Designing a minibinder against an archaeal GIY-YIG nuclease family protein

The target is a GIY-YIG nuclease family protein from Candidatus Bathyarchaeota archaeon, or possibly one domain of it.

Target sequence: MKGVYVLMISVNRDIRINVGALGKINFDKGLYAYVGSGQNNLEKRIRRHLGKTKRKFWHIDYLLDSNHVRVVKFFQKDAEKPAECGIAERISLKGMPVDGFGSSDCKCKSHLFKIKDYQFFREFMQEST

Starting binder sequence: NFSEEEREEVREEFRRARRRFMRRLRRLRREWKRRGLSPEEILRKAEKLAYRFMREFDDEDVPDDDIDEFMEAFDEFMRRVRRQ

Co-folded model of the target and the binder:
Amino acid sequence: MKGVYVLMISVNRDIRINVGALGKINFDKGLYAYVGSGQNNLEKRIRRHLGKTKRKFWHIDYLLDSNHVRVVKFFQKDAEKPAECGIAERISLKGMPVDGFGSSDCKCKSHLFKIKDYQFFREFMQEST
Amino acid sequence: NFSEEEREEVREEFRRARRRFMRRLRRLRREWKRRGLSPEEILRKAEKLAYRFMREFDDEDVPDDDIDEFMEAFDEFMRRVRRQ
């Protein structure tokens, strides 16, 4: 199944972690939104993010490896690949970007944003149950 | 679902592309070192290329074992850059 997703990520205290080639990144306590896509198997991609023991390759893998970080919810939508950056741009109007996160291979400035709440996504995405 | 033949073609394509990518990456690392780029700069450039490589296979059903093998090879490459 092909689509885009947004992970709702809770960081329960201020942390500083190494994120691949980005180096050490500070994350303030709060709620974050991460945008990704799955071209062949969206559900498998999401399950990989939720797994505890995995090889760290994508930037998100480094963040989710922290004991102070958890995925609290996710949203998804059937969509073509270009929608990933489109959703990132929409979120950028309401959230604070983590520069360069998850966007090494695209024109977007970031795919991870600090946000205040996730009500915005209910307007156009399917909420996880 | 893909046929067994289609899956084998994807696996072979990925393995060939992986070998080419890793050879290219090692050549680029030597060149970047020679030009005086810092380990941090080399890591960023290599990561961008590796992300692009994996994204080229987003439409393909590459077996998990082959993906894991690539990620292990890339992780080893990144560790070596960090140690220089």
């Amino acid at each position: 199944m092909k689509g885009v997703y947004v992970l709702m990520i809770s960081v329960n205290r201020d942390i500083r972690i190494n994120v691949g080639a980005l180096g050490k990144i500070n994350f303030d306590k709060g709620l974050y939104a991460y945008v990704g896509s799955g071209q062949n198997n969206l559900e498998k991609r999401i399950r990989r993010h939720l797994g505890k023991t995995k090889r760290k390759f994508w930037h998100i893998d480094y963040l989710l490896d922290s004991n102070h970080v958890r995925v609290v919810k996710f949203f998804q939508k059937d969509a073509e690949k270009p929608a990933e950056c489109g959703i990132a741009e929409r979120i950028s109007l309401k959230g604070m970007p983590v520069d360069g996160f998850g966007s090494s291979d695209c024109k977007c400035k970031s795919h991870l944003f600090k946000i205040k709440d996730y009500q915005f996504f209910r307007e156009f995405m399917q909420e996880s149950t | 679902n893909f046929s067994e033949e289609e899956r084998e073609e994807v696996r072979e394509e990925f393995r060939r592309a992986r070998r080419r990518f890793m050879r290219r990456l090692r050549r680029l690392r030597r060149e970047w070192k020679r030009r005086g780029l810092s380990p941090e700069e080399i890591l960023r450039k290599a990561e961008k290329l590796a992300y692009r490589f994996m994204r080229e296979f987003d439409d393909e059903d590459v077996p998990d074992d082959d993906i894991d093998e690539f990620m292990e090879a890339f992780d080893e490459f990144m560790r070596r850059v960090r140690r220089q």

All the structures and binding changes here are computer predictions, and none comes from a lab measurement.

1. The starting binder is the first template, meaning the best design so far, and it receives K48Y+M54F+D58N+R82T. Binder K48 grazes target S104, and M54 rests against target F57 and W58. Binder D58 touches target Q39 and forms salt bridges with R45 and K81, while binder R82 hydrogen-bonds to the target's G20 backbone. The variant comes out far behind in the prediction, with no reliable bound arrangement. Removing the charge at 58 or crowding the aromatic pair could be responsible, but the swaps cannot be separated.

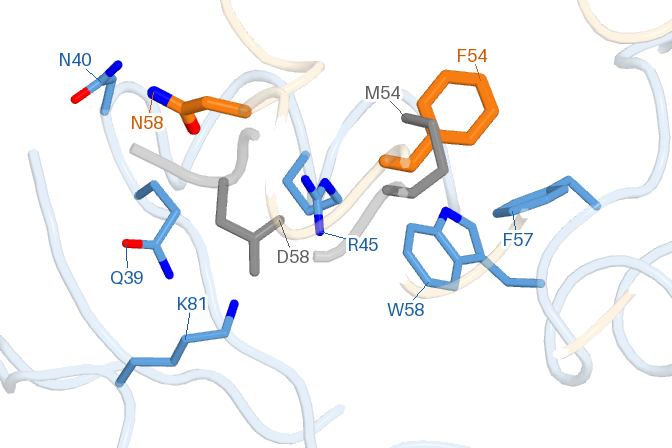
Binder swaps D58N and M54F near target R45, F57, W58 and K81, with old side chains in gray, new ones in orange and target residues in blue. Here and below, any dashes link polar atoms that lie close in one sampled model; the text counts only contacts that most of the models share.

2. Next is R44K+K48Y+Y51T+E72D. On the binder's second helix, R44 contacts target A21, K48 skims S104, and Y51 lies against F57, W58, H59, S104 and D105, hydrogen-bonding to the H59 backbone. On its third helix, E72 pairs with target R55. This combination ranks worse. Binder K44 and D72 keep their partners, D68 also engages target R55, and Y48 reaches S104 and D105. However, T51 retains only W58 and D105, so the gains may not make up for shortening a central side chain.

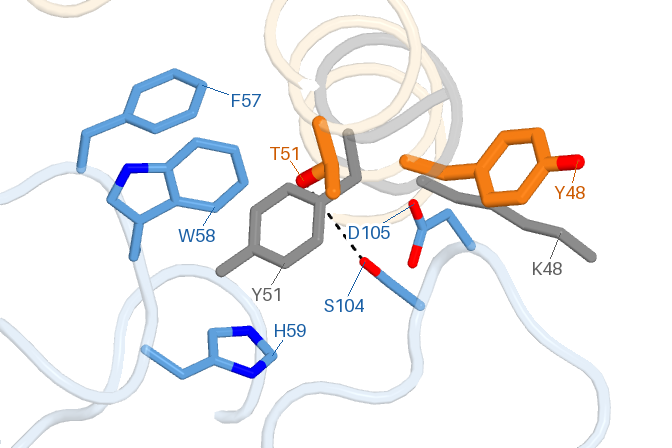
Y51T and K48Y beside target F57, W58, H59, S104 and D105.

3. In E60K+M71I, binder loop residue E60 only brushes target N40, while M71, in the third helix, leans on target R55 and F57. The pair is predicted to improve binding and becomes the template. Both new residues keep the same partners, so the contacts do not explain the gain. The less flexible isoleucine may sit better against F57, although neither swap is tested alone.

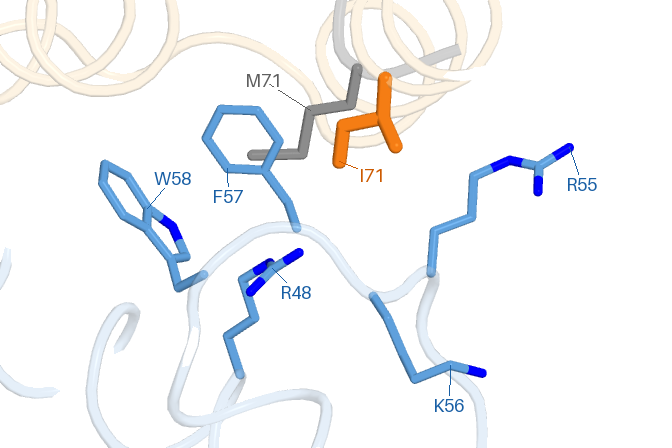
M71I with target R55, K56, F57 and W58.

4. L43M+F74Y changes binder L43, at the edge of target A21, and F74, which lies against target F57. The ranking is essentially unchanged, and the template stays. Both contacts persist, and binder E47 gains a hydrogen bond to target S104. Tyrosine keeps the aromatic ring, which is probably what this position needs.

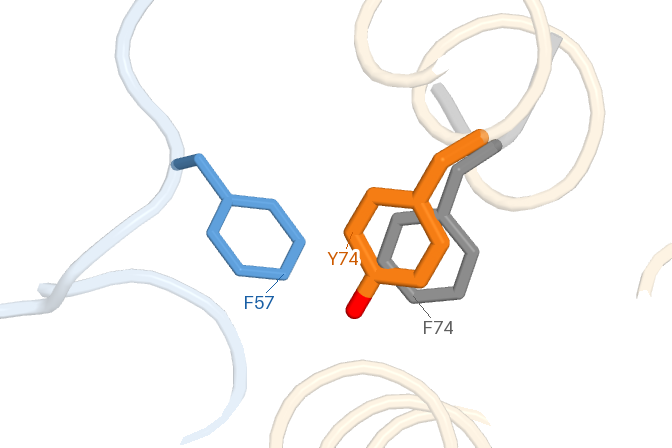
F74Y next to target F57.

5. This round applies E47P+D58N+D59V+D64R. Binder E47 hydrogen-bonds to target H59 and the A21 backbone, D58 bridges to target R45 and K81, D59 lightly touches Q39 and N40, and D64 pairs with target K44. The result is a much poorer predicted binder that the model cannot place with confidence. Stripping acids from a surface facing basic residues is a plausible cause, as is putting proline inside the second helix.

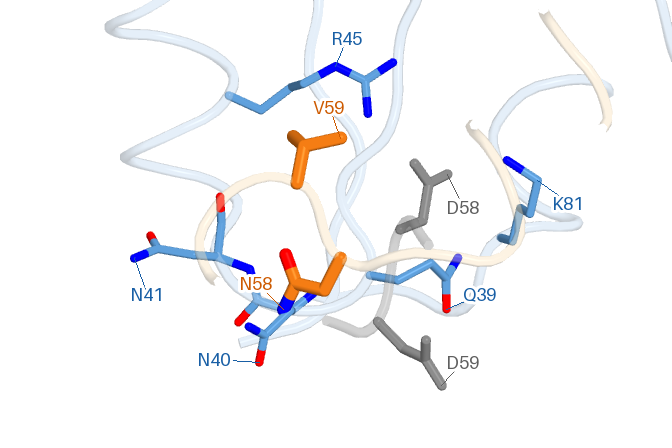
D58N and D59V, overlaid on the template's pose, near target Q39, N40, R45 and K81.

6. D58T+D61E+I71W+F74I alters two regions of the binder. In the loop, D58 pairs with target R45 and K81, and D61 with target K44. In the third helix, I71 and F74 flank target F57, with I71 also touching R55. The set is expected to hurt badly, and no dependable complex emerges. It may disturb charge pairing and hydrophobic fit at once, since 58 turns neutral, 71 grows much larger and 74 loses its ring.

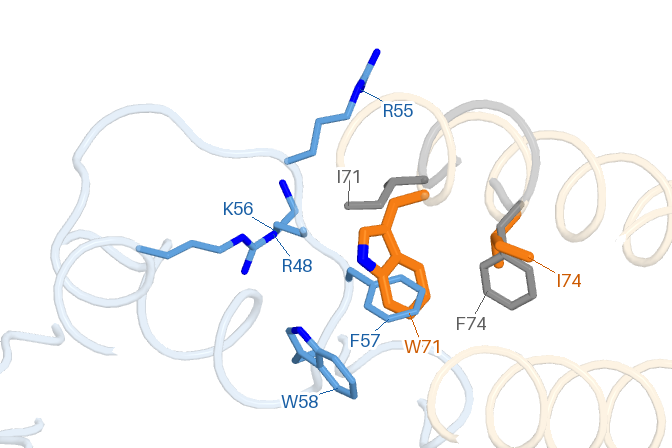
I71W and F74I, overlaid on the template's pose, around target R55, F57 and W58.

7. D58I+F74V replaces the binder aspartate that bridges to target R45 and K81, along with a phenylalanine that touches target F57. It comes out behind in the prediction. Binder I58 nestles against target R45 and W58 but cannot form salt bridges, and V74 has no lasting target contact. Binder D59 picks up a hydrogen bond to the target's Q39 backbone, apparently too little to offset the losses.

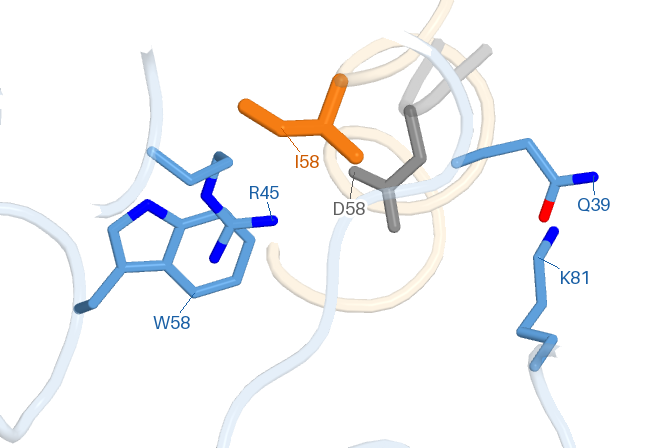
D58I among target Q39, R45, W58 and K81.

8. The swaps here are F2L+Y51Q+K60E+D75A. Binder F2 and K60 graze target N40, and D75 grazes K56. Binder Y51 contacts target F57, W58, H59 and S104, with hydrogen bonds to F57 and H59. Predicted binding stays about level, so nothing is carried forward. Binder Q51 still touches F57, W58 and S104 and hydrogen-bonds to H59, suggesting that a long enough polar side chain can stand in for tyrosine. L2 and A75 lose contact, E60 stays marginal, and the binder's salt bridges to target K81 and K44 disappear.

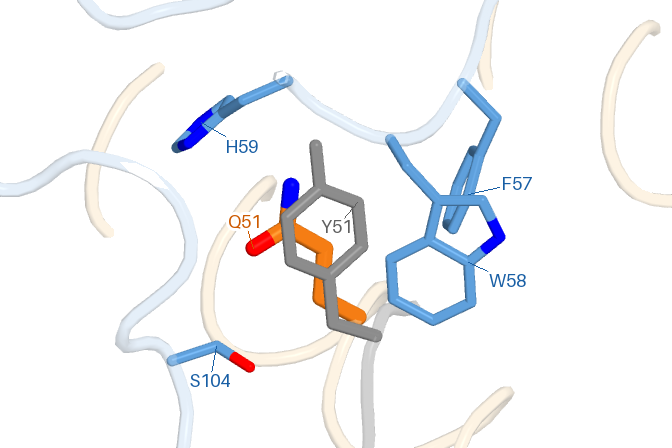
Y51Q alongside target F57, W58, H59 and S104.

9. D61E lengthens the binder loop residue that forms a salt bridge with target K44. The prediction shows no real difference, and the template keeps its aspartate. The glutamate only just reaches K44, so this particular bridge seems to contribute little.

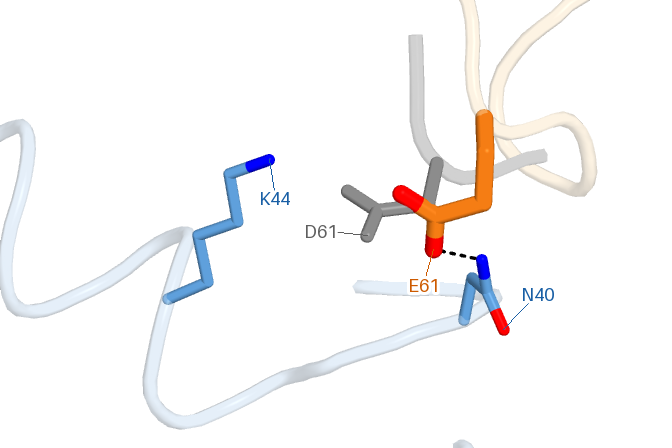
D61E near target N40 and K44.

10. F2Q changes a residue near the binder's N terminus that has only a glancing contact with target N40. This variant ranks better and takes over as the template. The glutamine makes no consistent contact with the target, leaving the gain unexplained at the interface. A polar residue may simply suit this end of the chain better than a hydrophobic one.

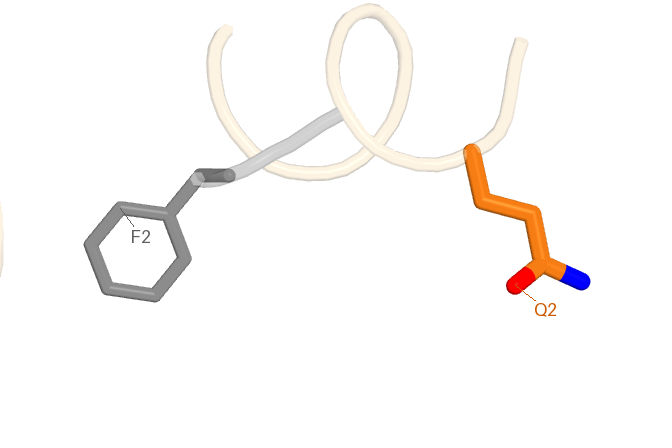
F2Q, with the earlier binder overlaid on the new pose and no target residue close enough to show.

11. Y51R+D64T+I71E+M78L comes next. Binder Y51 spans target F57, W58, H59 and S104, and I71 rests against target R55 and F57. Binder M78 skims target A21, while D64 by now has no regular partner. The swaps are predicted to impair binding severely, and the model finds no convincing way to seat the binder. Placing charged side chains at both 51 and 71, beside the target's aromatic rings, is a likely cause.

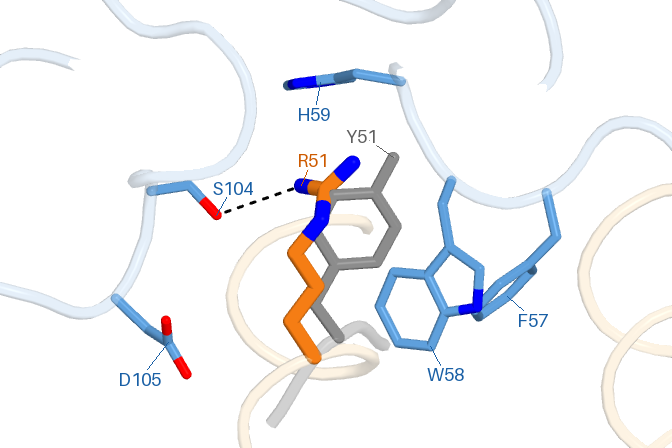
Y51R with target F57, W58, H59, S104 and D105.

12. L43T+R44K+K48I+R55N runs along the binder's second helix, where L43 and R44 touch target A21 and K48 touches S104. Binder R55 lies against target W58 and forms salt bridges with E84 and D105, although the like charges of target R45 and K81 are close. The variant ranks far worse. Binder T43 and K44 only graze A21, and I48 keeps its S104 contact. N55 still touches W58 and hydrogen-bonds to D105, but the salt bridges are gone. That is the clearest loss, and it may outweigh any relief from repulsion.

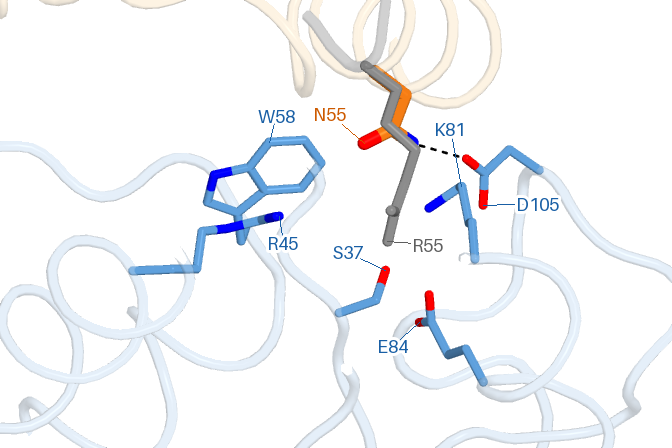
Binder R55N among target R45, W58, K81, E84 and D105.

13. In D58Y+D64E+F74T+M78V, binder D58 starts out paired with target R45 and K81, and F74 with target F57. Binder M78 brushes target A21, and D64 has no steady partner. This is a far poorer predicted binder. Y58 lies against target R45 and W58 without the salt bridges, T74 hardly reaches F57, and E64 and V78 make no lasting contact. Binder Y51 also loses its hydrogen bond to the target's F57 backbone. As in round 7, giving up both the acid and the ring appears costly.

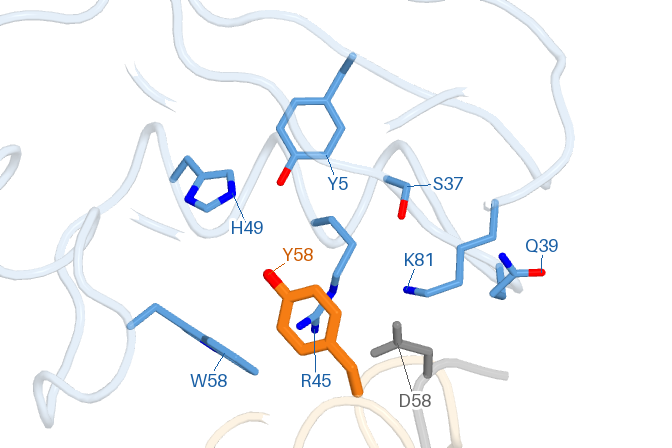
D58Y near target Q39, R45, W58 and K81.

14. F70M, on its own, replaces another third-helix phenylalanine that sits against target F57. The swap is expected to hurt. Methionine does not hold the contact, and binder Y51 loses its hydrogen bond to the target's F57 backbone, although binder E47 gains one to S104. The ring at 70 probably helps keep F57 in place in a way that a flexible hydrophobic chain does not.

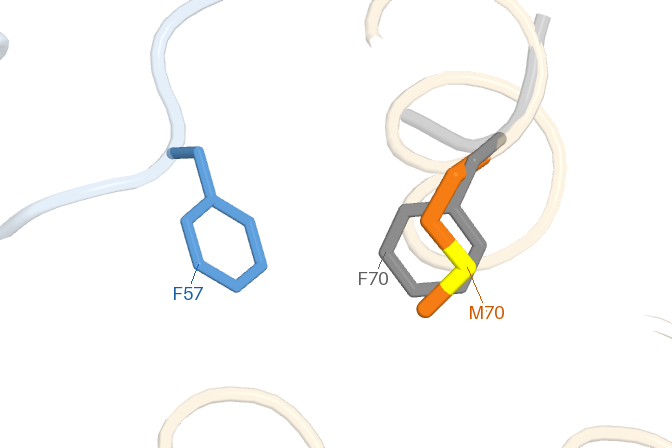
F70M beside target F57.

15. R26P+Y51H+D64E+E72D includes binder R26, in the first helix, and D64, neither of which has a regular target contact. Binder Y51 touches target F57, W58, H59 and S104, and E72 pairs with target R55. The variant comes out ahead in the prediction and is the new template. H51 keeps those neighbors and the hydrogen bond to the F57 backbone, though not the one to H59. D72 retains its salt bridge, and binder D68 now pairs with target R55 too, while P26 and E64 stay off the target. The compact polar ring or the extra charge pairing may help, but D68 made the same gain in round 2, which ranked worse. No single swap can take the credit, and proline within a helix remains a folding risk.

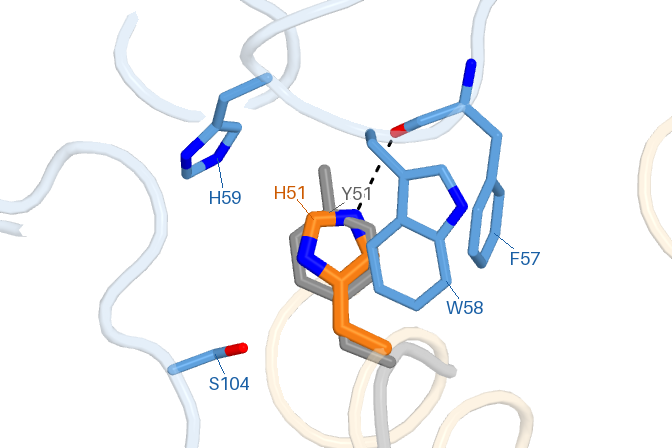
Y51H against target F57, W58, H59 and S104.

16. R82N changes a residue near the binder's C terminus that now only skims target G20. It neither helps nor hurts appreciably in the prediction, and the template is retained. Asparagine loses the contact, which suggests that this edge of the interface matters little.

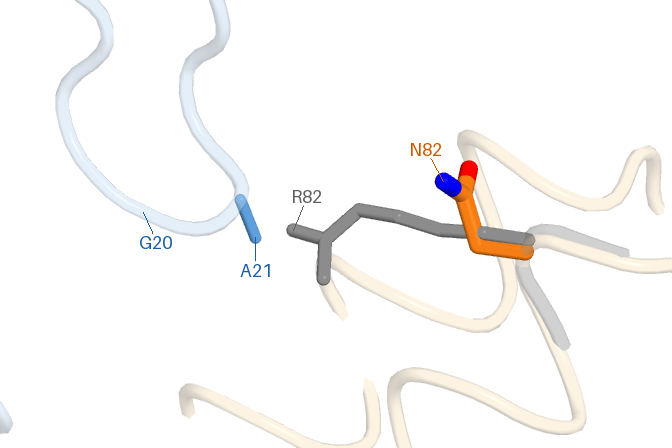
R82N near target G20 and A21.

17. A50Y+D58Y puts tyrosine at binder A50, which sits against target F57, and at D58, which contacts target Q39 and N40 and bridges to R45 and K81. The pair falls far behind in the prediction, with no trustworthy bound structure. A large ring may not fit where alanine meets F57, and the charge at 58 is removed as well.

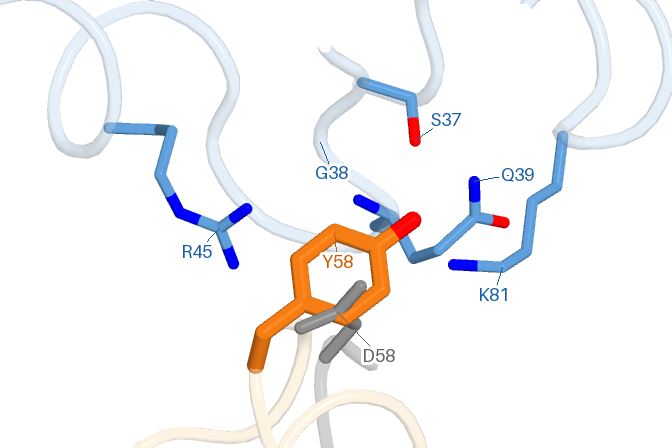
D58Y, overlaid on the template's pose, near target Q39, R45 and K81.

The best design overall is the template from round 15, carrying F2Q+R26P+Y51H+E60K+D64E+M71I+E72D. It ranks far better than the starting binder, and its interface is predicted with confidence.

Final binder sequence: NQSEEEREEVREEFRRARRRFMRRLPRLRREWKRRGLSPEEILRKAEKLAHRFMREFDDKDVPEDDIDEFIDAFDEFMRRVRRQ

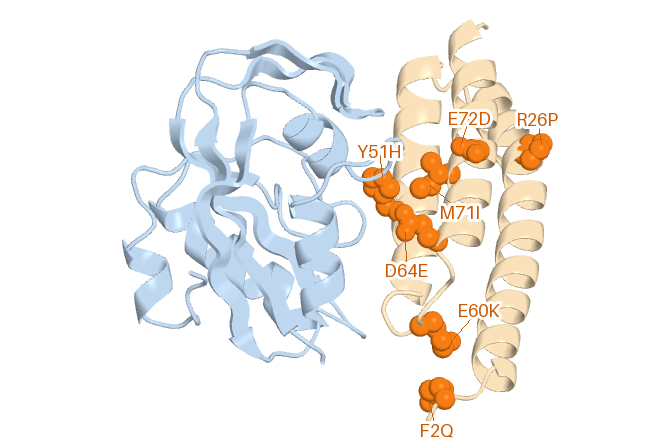
The final complex, with the target in pale blue, the binder in pale orange and side chains that differ from the start as orange spheres.

The predictions favor a snug, mostly hydrophobic cradle for target F57 and W58, built from binder A50, H51, M54, F70, I71 and F74. Phenylalanine at 70 has the most direct support, since replacing it alone ranks worse. Position 74 appears to want an aromatic ring, and 51 a side chain that both covers the patch and hydrogen-bonds, as histidine, tyrosine and glutamine do. Variants with added bulk at 50, 54 or 71, or with charges at 51 and 71, rank far worse, though always alongside other swaps.

Around that cradle, the predictions favor complementary charges. Binder D58 faces target R45 and K81, and every variant that replaces it falls behind, although none does so in isolation. Binder R55 pairs with target D105, binder D68 and D72 pair with target R55, and binder E47 hydrogen-bonds to target A21 and H59. Positions 61 and 82 look tolerant, and position 2 does better with glutamine than with phenylalanine. The changes to avoid, going by the predictions, are neutralizing binder D58 or R55, removing the rings at 70 and 74, and crowding target F57.